# Designing a minibinder against a fungal uridine/cytidine kinase

A valine at the end of a helix marked this site on fungal uridine/cytidine kinase, with several side chains of the starting minibinder gathered around it. Nearby lay a further helix and the target's N-terminal helix. All structures and binding effects described here were predicted by computation, not measured in a laboratory.

Target sequence: MAVDMMVQFIDKKLVEKSRHHREALSRLEAECKEQPLSDHVVVLNGTPQIKAMNTILQDIDTSAEDFIFYFDRLAALVLEQSLNNVQFESLSINTPQGREYKGLAPKGEVSAVIVLRGGSAFESALKRTIPDCRTGRLLIQSSFKTGEPELHYLKLPEDIATHESVLLLDTQMASGGAALMAVQVLVDHGVALDKIVLATYSAGRIGLHRLMTVFPEIKVVVVNILADQEQRWVEKRYFRC

Starting binder: SKREELWRLFFRILRYFPSFSESELRAFERRILDLVRSFGFSDKFYRMFKKIFSRILKPSRRLNR

Backbone model:
């Protein structure tokens, strides 16, 4: 009852503002373009090799086989960067030649949470990079009536709240709605925000701004940041649908 | 559940937040925080929303020039 009254209040305000919403979004887009990214956002575009692989992924003429091959390679780099979010402890070992090596070992467990269906494109790289990783799945779809995200399926490792890091996997973030809901689900299951890494291929600037405004403690690893929102396309090319 | 309804309400506000004035966003903040209290959610949950709205309500650097 109190929530219904609040929804009516918000909807009344939205009707009052609807004709100016596009203008407000345009202003926010311009402001976001001029603002620096959070230092919690890592953009993987700093080497010629990554740019070359990304060029292949972006090219409409790339074959399905080459798309999958280069996406899996790039996804592995995204995952490697994401794995830096755990704590590390000092570890001394002996090399095969008998020399002491002072290195690091990651501390604790890592989980992955796949935002279906697009996030499934990360599974091959995940298996190769972290073969024993406990994996959860979320199905979040936009309501055809409202465009708002809806959670349709949830399966998480039971002890996910104790894990040193949780990698939230989705190939594209457009408006940020699905990512926001995915993070909210993890928070409601006890995951600390600073343990969450959103690992993605492409992100819209507005969606990223929303995400970092609501949950500034999370980390984001991304290859492409787009000024405008883009329809989902990566999973169609990866899964040939 | 009451938690899911609260998040859905908040995400609707967030989706359209560039269209709302500061006074409207403060009214939304008040109402969300009142719901958190009336539903009996934790102080941690209350403080989380308070911090979120504080970040949403920060003035633009362009507006300060």
């Amino acid at each position: 009852m109190a929530v219904d009254m609040m929804v009516q209040f918000i909807d009344k305000k939205l009707v009052e503002k609807s004709r100016h919403h596009r203008e407000a979004l345009s202003r926010l887009e311009a402001e976001c373009k001029e603002q620096p990214l959070s230092d919690h956002v890592v953009v993987l575009n700093g080497t010629p090799q990554i740019k070359a692989m990304n060029t292949i992924l972006q090219d409409i003429d790339t074959s399905a086989e080459d798309f999958i091959f280069y996406f899996d390679r790039l996804a592995a780099l995204v995952l490697e960067q994401s794995l830096n979010n755990v704590q590390f402890e000092s570890l001394s070992i002996n090399t095969p030649q008998g020399r002491e090596y002072k290195g690091l070992a990651p501390k604790g467990e890592v989980s992955a949470v796949i935002v279906l269906r697009g996030g499934s494109a990360f599974e091959s790289a995940l298996k190769r990079t972290i073969p024993d990783c406990r994996t959860g799945r979320l199905l979040i779809q936009s309501s055809f009536k409202t465009g708002e995200p809806e959670l349709h399926y949830l399966k998480l490792p039971e002890d996910i709240a104790t894990h040193e890091s949780v990698l939230l996997l989705d190939t594209q973030m457009a408006s940020g709605g699905a990512a926001l809901m995915a993070v909210q689900v993890l928070v409601d299951h006890g995951v600390a925000l600073d343990k969450i890494v959103l690992a993605t291929y492409s992100a819209g600037r507005i969606g990223l701004h929303r995400l970092m405004t609501v949950f500034p403690e999370i980390k984001v690893v991304v290859v492409n940041i787009l000024a405008d929102q883009e329809q989902r396309w990566v999973e169609k090319r990866y899964f040939r649908c | 559940s009451k938690r899911e309804e609260l998040w859905r309400l908040f995400f609707r506000i967030l989706r359209y937040f560039p269209s709302f004035s500061e006074s409207e966003l403060r009214a939304f903040e008040r109402r969300i925080l009142d719901l958190v209290r009336s539903f009996g959610f934790s102080d941690k949950f209350y403080r989380m929303f308070k911090k979120i709205f504080s970040r949403i309500l920060k003035p633009s650097r362009r507006l300060n020039r």

Each mutant was compared with the baseline, the best design up to that point. Substitutions always refer to the three-helix binder.

## Phe28→Leu/Arg55→Tyr

With Phe28→Leu/Arg55→Tyr, predicted affinity fell sharply. In helix 2, Phe28 had rested against the target's Met6, Phe9, Ile10 and Lys13. In helix 3, Arg55 had hydrogen-bonded to the target backbone at Thr213 and Val214. The mutant could not be placed reliably, so its contacts were unknown, and either substitution could have been responsible.

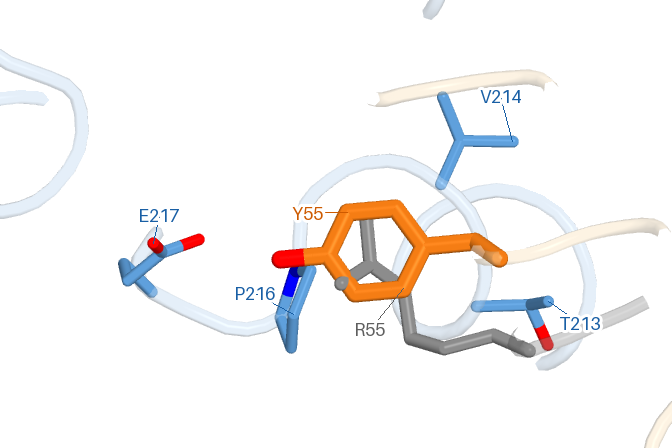
Arg55→Tyr near target Thr213, Val214 and Pro216, with the old side chain gray, the new one orange and target residues blue. Dashes in these pictures mark polar contacts in a single prediction; a bond that most other predictions lack is treated as absent in the text.

## Glu4→Tyr/Phe17→Tyr

Glu4→Tyr/Phe17→Tyr yielded a tighter predicted binder and became the baseline. Glu4, early in helix 1, had lacked a lasting partner, whereas Tyr4 lay against the target's Leu151 and Met181 and hydrogen-bonded to the Leu151 backbone. Phe17 had only grazed the target, but Tyr17 hydrogen-bonded to its His209. Tyrosine plausibly suited both spots by pairing a broad ring with a polar tip.

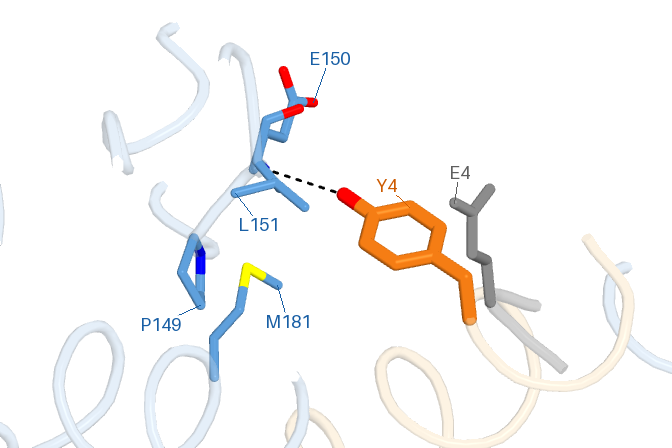
Glu4→Tyr beside target Leu151 and Met181.

## Tyr4→Ile/Ile13→Val

Computationally, the Tyr4→Ile/Ile13→Val mutant bound far less favorably than the baseline. Ile4, shorter and without a hydroxyl, lost the tyrosine's hold on the target's Leu151 and Met181. Val13 still met the target's Ile10, making position 4 the likelier cause.

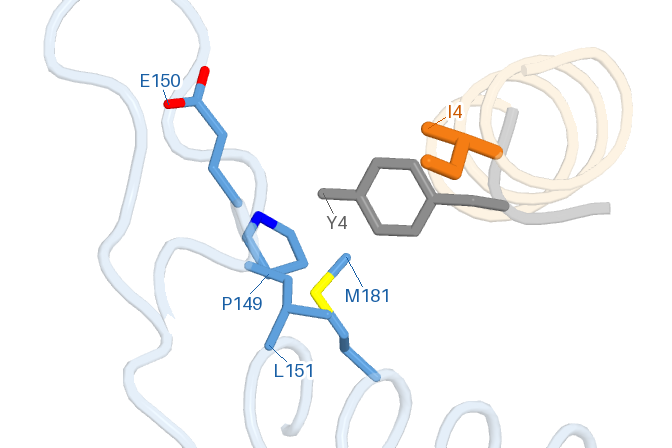
Tyr4→Ile near target Leu151 and Met181.

## Leu14→Phe/Ala27→Glu/Ser38→Glu

When the binder carried Leu14→Phe/Ala27→Glu/Ser38→Glu, its predicted affinity rose, and all three were kept. Phe14 in helix 1 preserved leucine's contacts with the target's Leu180, Arg210 and Val214 and added Thr213, perhaps filling this largely nonpolar patch better. In helix 2, Glu27 newly leaned on the target's Phe9, while Glu38 just brushed its Ala2. Their separate contributions were unresolved.

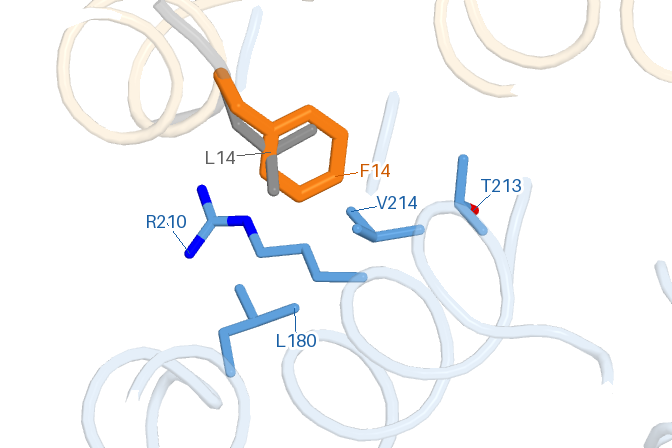
Leu14→Phe among target Leu180, Arg210, Thr213 and Val214.

## Phe14→Met/Tyr16→Glu

Phe14→Met/Tyr16→Glu gave a much looser predicted binder, with no trustworthy placement on the target. It removed the ring beside the target's Leu180 and Val214 and put a charge where Tyr16 had covered the target's Leu14 and His21. Since leucine had served at binder position 14, losing that ring alone seemed an incomplete explanation.

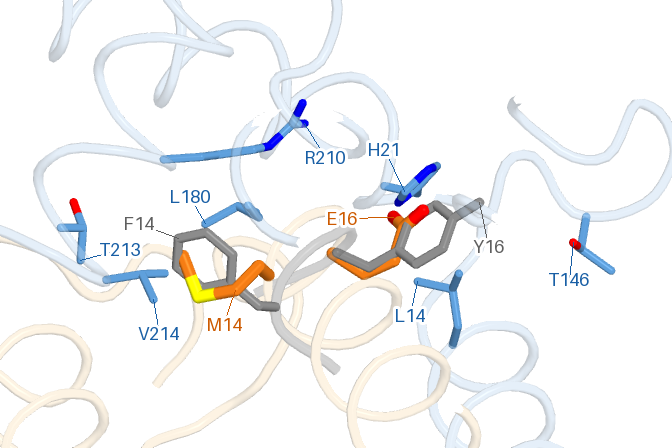
Phe14→Met/Tyr16→Glu with target Leu14, His21, Leu180 and Val214.

## Ser19→Val/Met48→Asn/Ile52→Met/Arg55→Asn

In the model, Ser19→Val/Met48→Asn/Ile52→Met/Arg55→Asn bound more favorably and became the baseline. In helix 3, Ile52 had touched only the target's Val214, but the longer, flexible Met52 also reached Gln184 and Phe215. Asn55 retained a hydrogen bond to the target's Val214 backbone, lost the one to Thr213, and nestled against Val214 and Pro216.

Val19 gave up serine's hydrogen bond to the target's His21, and Asn48 made only glancing contact. The whole binder also shifted, so no single substitution could be credited.

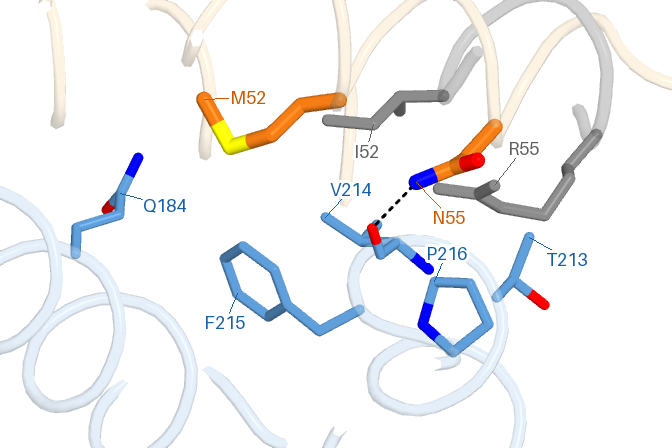
Arg55→Asn/Ile52→Met beside target Gln184, Val214, Phe215 and Pro216.

## Phe49→Met/Lys51→Arg

With Phe49→Met/Lys51→Arg, both in helix 3, predicted affinity held steady, and the baseline stayed. Neither residue at position 49 engaged the target consistently. Arg51 reproduced lysine's salt bridge to the target's Glu217, suggesting that either positive side chain would do.

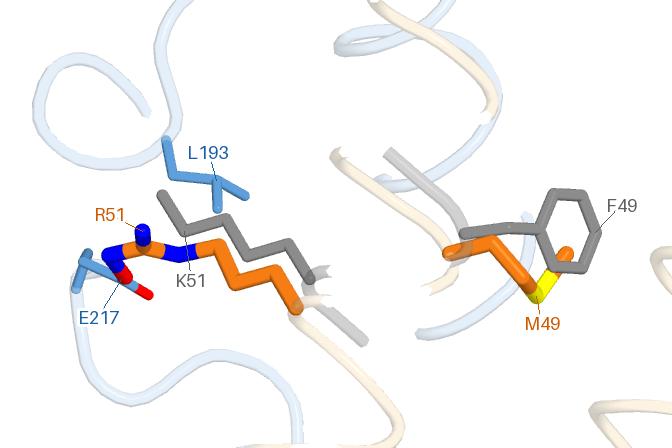
Lys51→Arg/Phe49→Met with target Leu193 and Glu217.

## Arg3→Tyr/Leu9→Phe/Arg62→Leu/Leu63→Lys

Arg3→Tyr/Leu9→Phe/Arg62→Leu/Leu63→Lys produced a looser predicted binder. Tyr3 replaced a salt bridge to the target's Asp188 with a hydrogen bond. Leu9 had fitted against the target's Val3, Met6, Val7 and Ile10, but the bulkier Phe9 kept only Met6 and Ile10. These helix 1 changes probably mattered more than those in the tail, which had scarcely met the target.

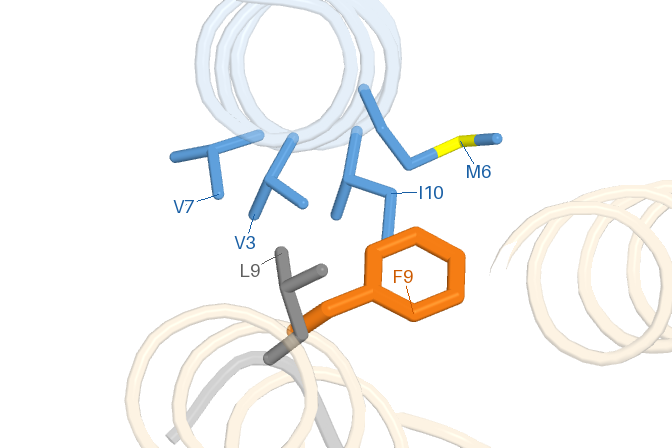
Leu9→Phe against target Val3, Met6, Val7 and Ile10.

## Phe20→Val/Ile32→Met/Asn64→Ala/Arg65→Gln

The Phe20→Val/Ile32→Met/Asn64→Ala/Arg65→Gln mutant was computed to bind less favorably. Phe20, in the loop after helix 1, had spanned the target's Lys13, Leu14 and Lys17, whose hydrocarbon portions can support a ring. The small Val20 only skimmed Leu14. Met32 loosened the contact with the target's Met6, and the tail lost its faint contacts. Reduced coverage of the target's N-terminal helix was a plausible cause.

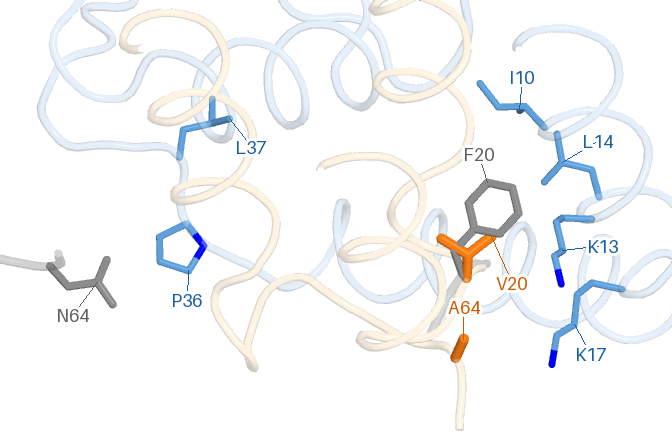
Phe20→Val/Asn64→Ala with target Lys13, Leu14, Lys17, Pro36 and Leu37.

## Phe10→Leu/Lys44→Arg

Once the binder carried Phe10→Leu/Lys44→Arg, predicted affinity dropped steeply. Phe10 had bridged the target's Leu180 and Val214, while Leu10 reached only Leu180. In helix 3, Arg44 lay against the target's Gly190 and lost lysine's hydrogen bond to the Val187 backbone. Both substitutions looked conservative, yet each gave up a specific contact.

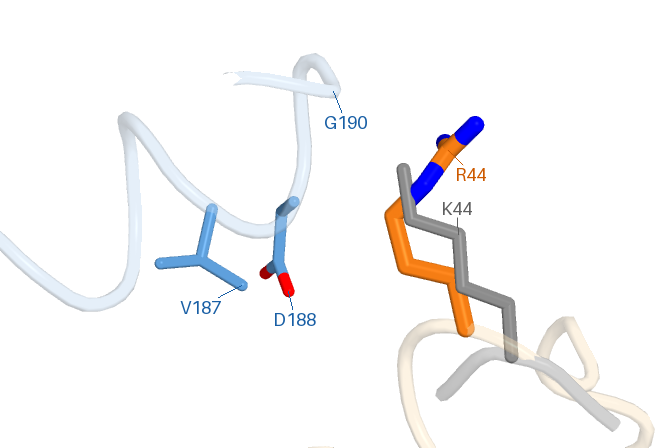
Lys44→Arg near target Val187, Asp188 and Gly190.

## Arg12→Tyr/Arg62→Met

Arg12→Tyr/Arg62→Met yielded a predicted binder about equivalent to the baseline and was not carried forward. Arg12 had formed salt bridges to the target's Asp11 and Glu148. Tyr12 instead hydrogen-bonded to Glu148 and lay against it, Val7 and Ile10, so added packing may have offset the lost charge. Met62 gave up only a slight touch on the target's His209.

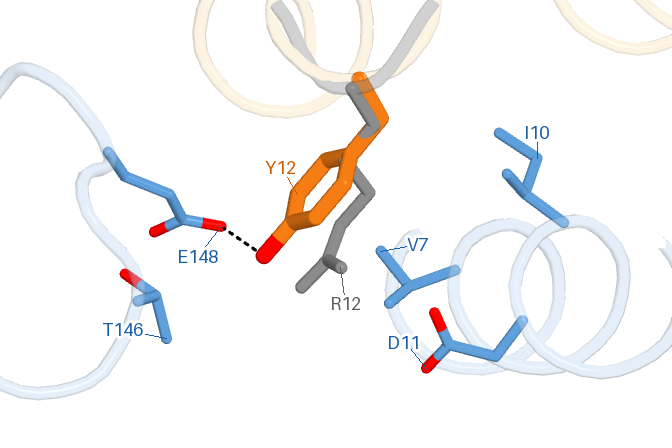
Arg12→Tyr among target Val7, Ile10, Asp11 and Glu148.

## Arg3→Thr/Tyr4→Ile/Tyr16→Trp/Arg31→Val

Computationally, Arg3→Thr/Tyr4→Ile/Tyr16→Trp/Arg31→Val bound far less favorably. Thr3 and Ile4 let go of the target's Asp188 and Leu151, respectively, and Val31 kept the target's Met6 but lost its Phe9. Trp16 added the target's His21 to the existing Leu14 contact. Any benefit there was presumably outweighed by the losses from the shorter side chains.

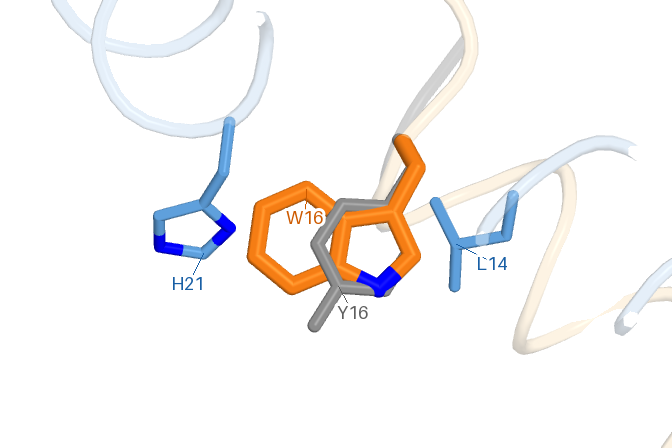
Tyr16→Trp beside target Leu14 and His21.

## Arg31→Met/Met52→Tyr/Arg62→Met

With Arg31→Met/Met52→Tyr/Arg62→Met, predicted affinity fell a long way. Met31 still touched the target's Met6 and Phe9, and Tyr52 kept methionine's partners while gaining a hydrogen bond to the target's Gln184. Met62, away from the target, had already appeared in a neutral mutant. Binder Trp7 lost the target's Val185 and Asp188, but the contacts did not explain so large a drop.

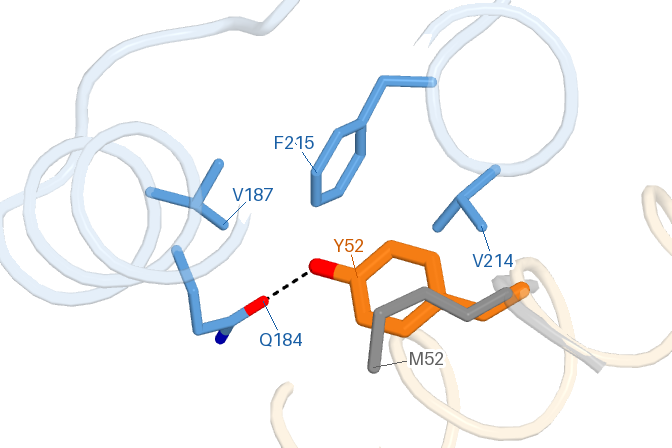
Met52→Tyr beside target Gln184, Val214 and Phe215.

## Arg8→Thr/Pro18→Arg/Ile32→Ala/Ser60→His

Arg8→Thr/Pro18→Arg/Ile32→Ala/Ser60→His gave a far looser predicted binder. Two marginal contacts firmed up, as Thr8 hydrogen-bonded to the target's Pro149 backbone and Arg18 settled against its Leu28. However, Ala32 kept little of isoleucine's contact with the target's Met6, binder Phe10 lost the target's Leu180, and His60 found no partner. Weaker nonpolar packing may have contributed, though the cause remained unclear.

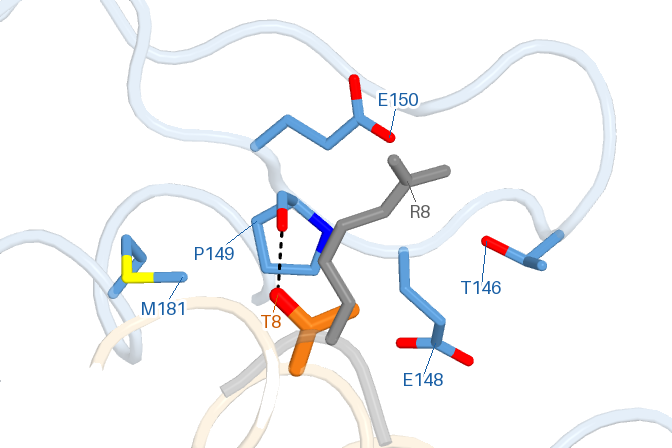
Arg8→Thr near target Glu148, Pro149 and Glu150.

## Phe10→Leu/Phe11→Val/Arg31→Lys/Arg65→Ile

The Phe10→Leu/Phe11→Val/Arg31→Lys/Arg65→Ile mutant was modelled as binding much less favorably. Leu10 traded the target's Leu180 and Val214 for Gln184. Val11 kept the target's Pro149 and Leu180 and gained Met181, but lost Glu148 and Gly177. Lys31 preserved arginine's contacts, and Ile65 shed only a faint one. Shrinking two adjacent rings probably left the middle of the interface underfilled.

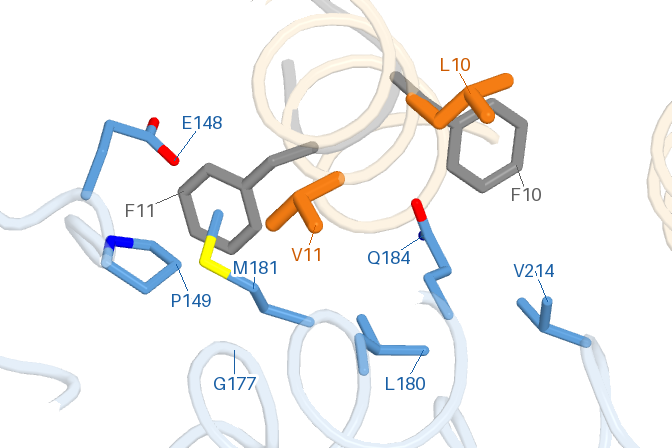
Phe11→Val/Phe10→Leu among target Pro149, Gly177, Leu180, Gln184 and Val214.

## The final design

The best design combined Glu4→Tyr/Phe17→Tyr, Leu14→Phe/Ala27→Glu/Ser38→Glu and Ser19→Val/Met48→Asn/Ile52→Met/Arg55→Asn. It was predicted to bind far better than the starting design, with a confidently modelled interface in which Tyr17 now hydrogen-bonded to the target's Thr213.

Final binder: SKRYELWRLFFRIFRYYPVFSESELREFERRILDLVREFGFSDKFYRNFKKMFSNILKPSRRLNR

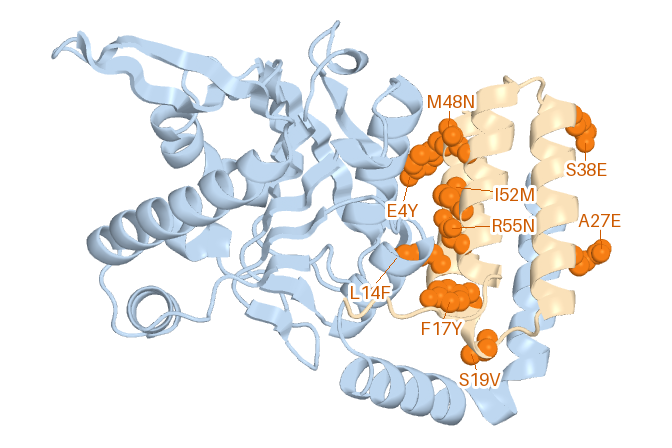
The final complex, with the target pale blue, the binder pale orange and side chains that differ from the start as orange spheres.

## What the target wanted

The predictions favored large hydrophobic side chains on binder helix 1: Phe10, Phe11 and Phe14 around the target's Leu180 and Val214, and Trp7 along its Met181 to Asp188 stretch. Tyrosines at binder positions 4 and 17 extended this face. Binder Leu9, Tyr16, Phe20, Phe28 and Ile32 covered the target's N-terminal helix, while flexible Met52 and small, polar Asn55 fitted beside its Val214.

At the edges, the models favored binder Arg3 against the target's Asp188 and Lys44 against its Val187 backbone. Binder position 51 appeared to accept lysine or arginine, and position 12 arginine or tyrosine.

The predictions argued against shrinking the interface rings, shortening binder residues 3, 4 or 32, or placing rings at positions 9, 52 or 55. Because substitutions always came in groups, each of these preferences remained an inference.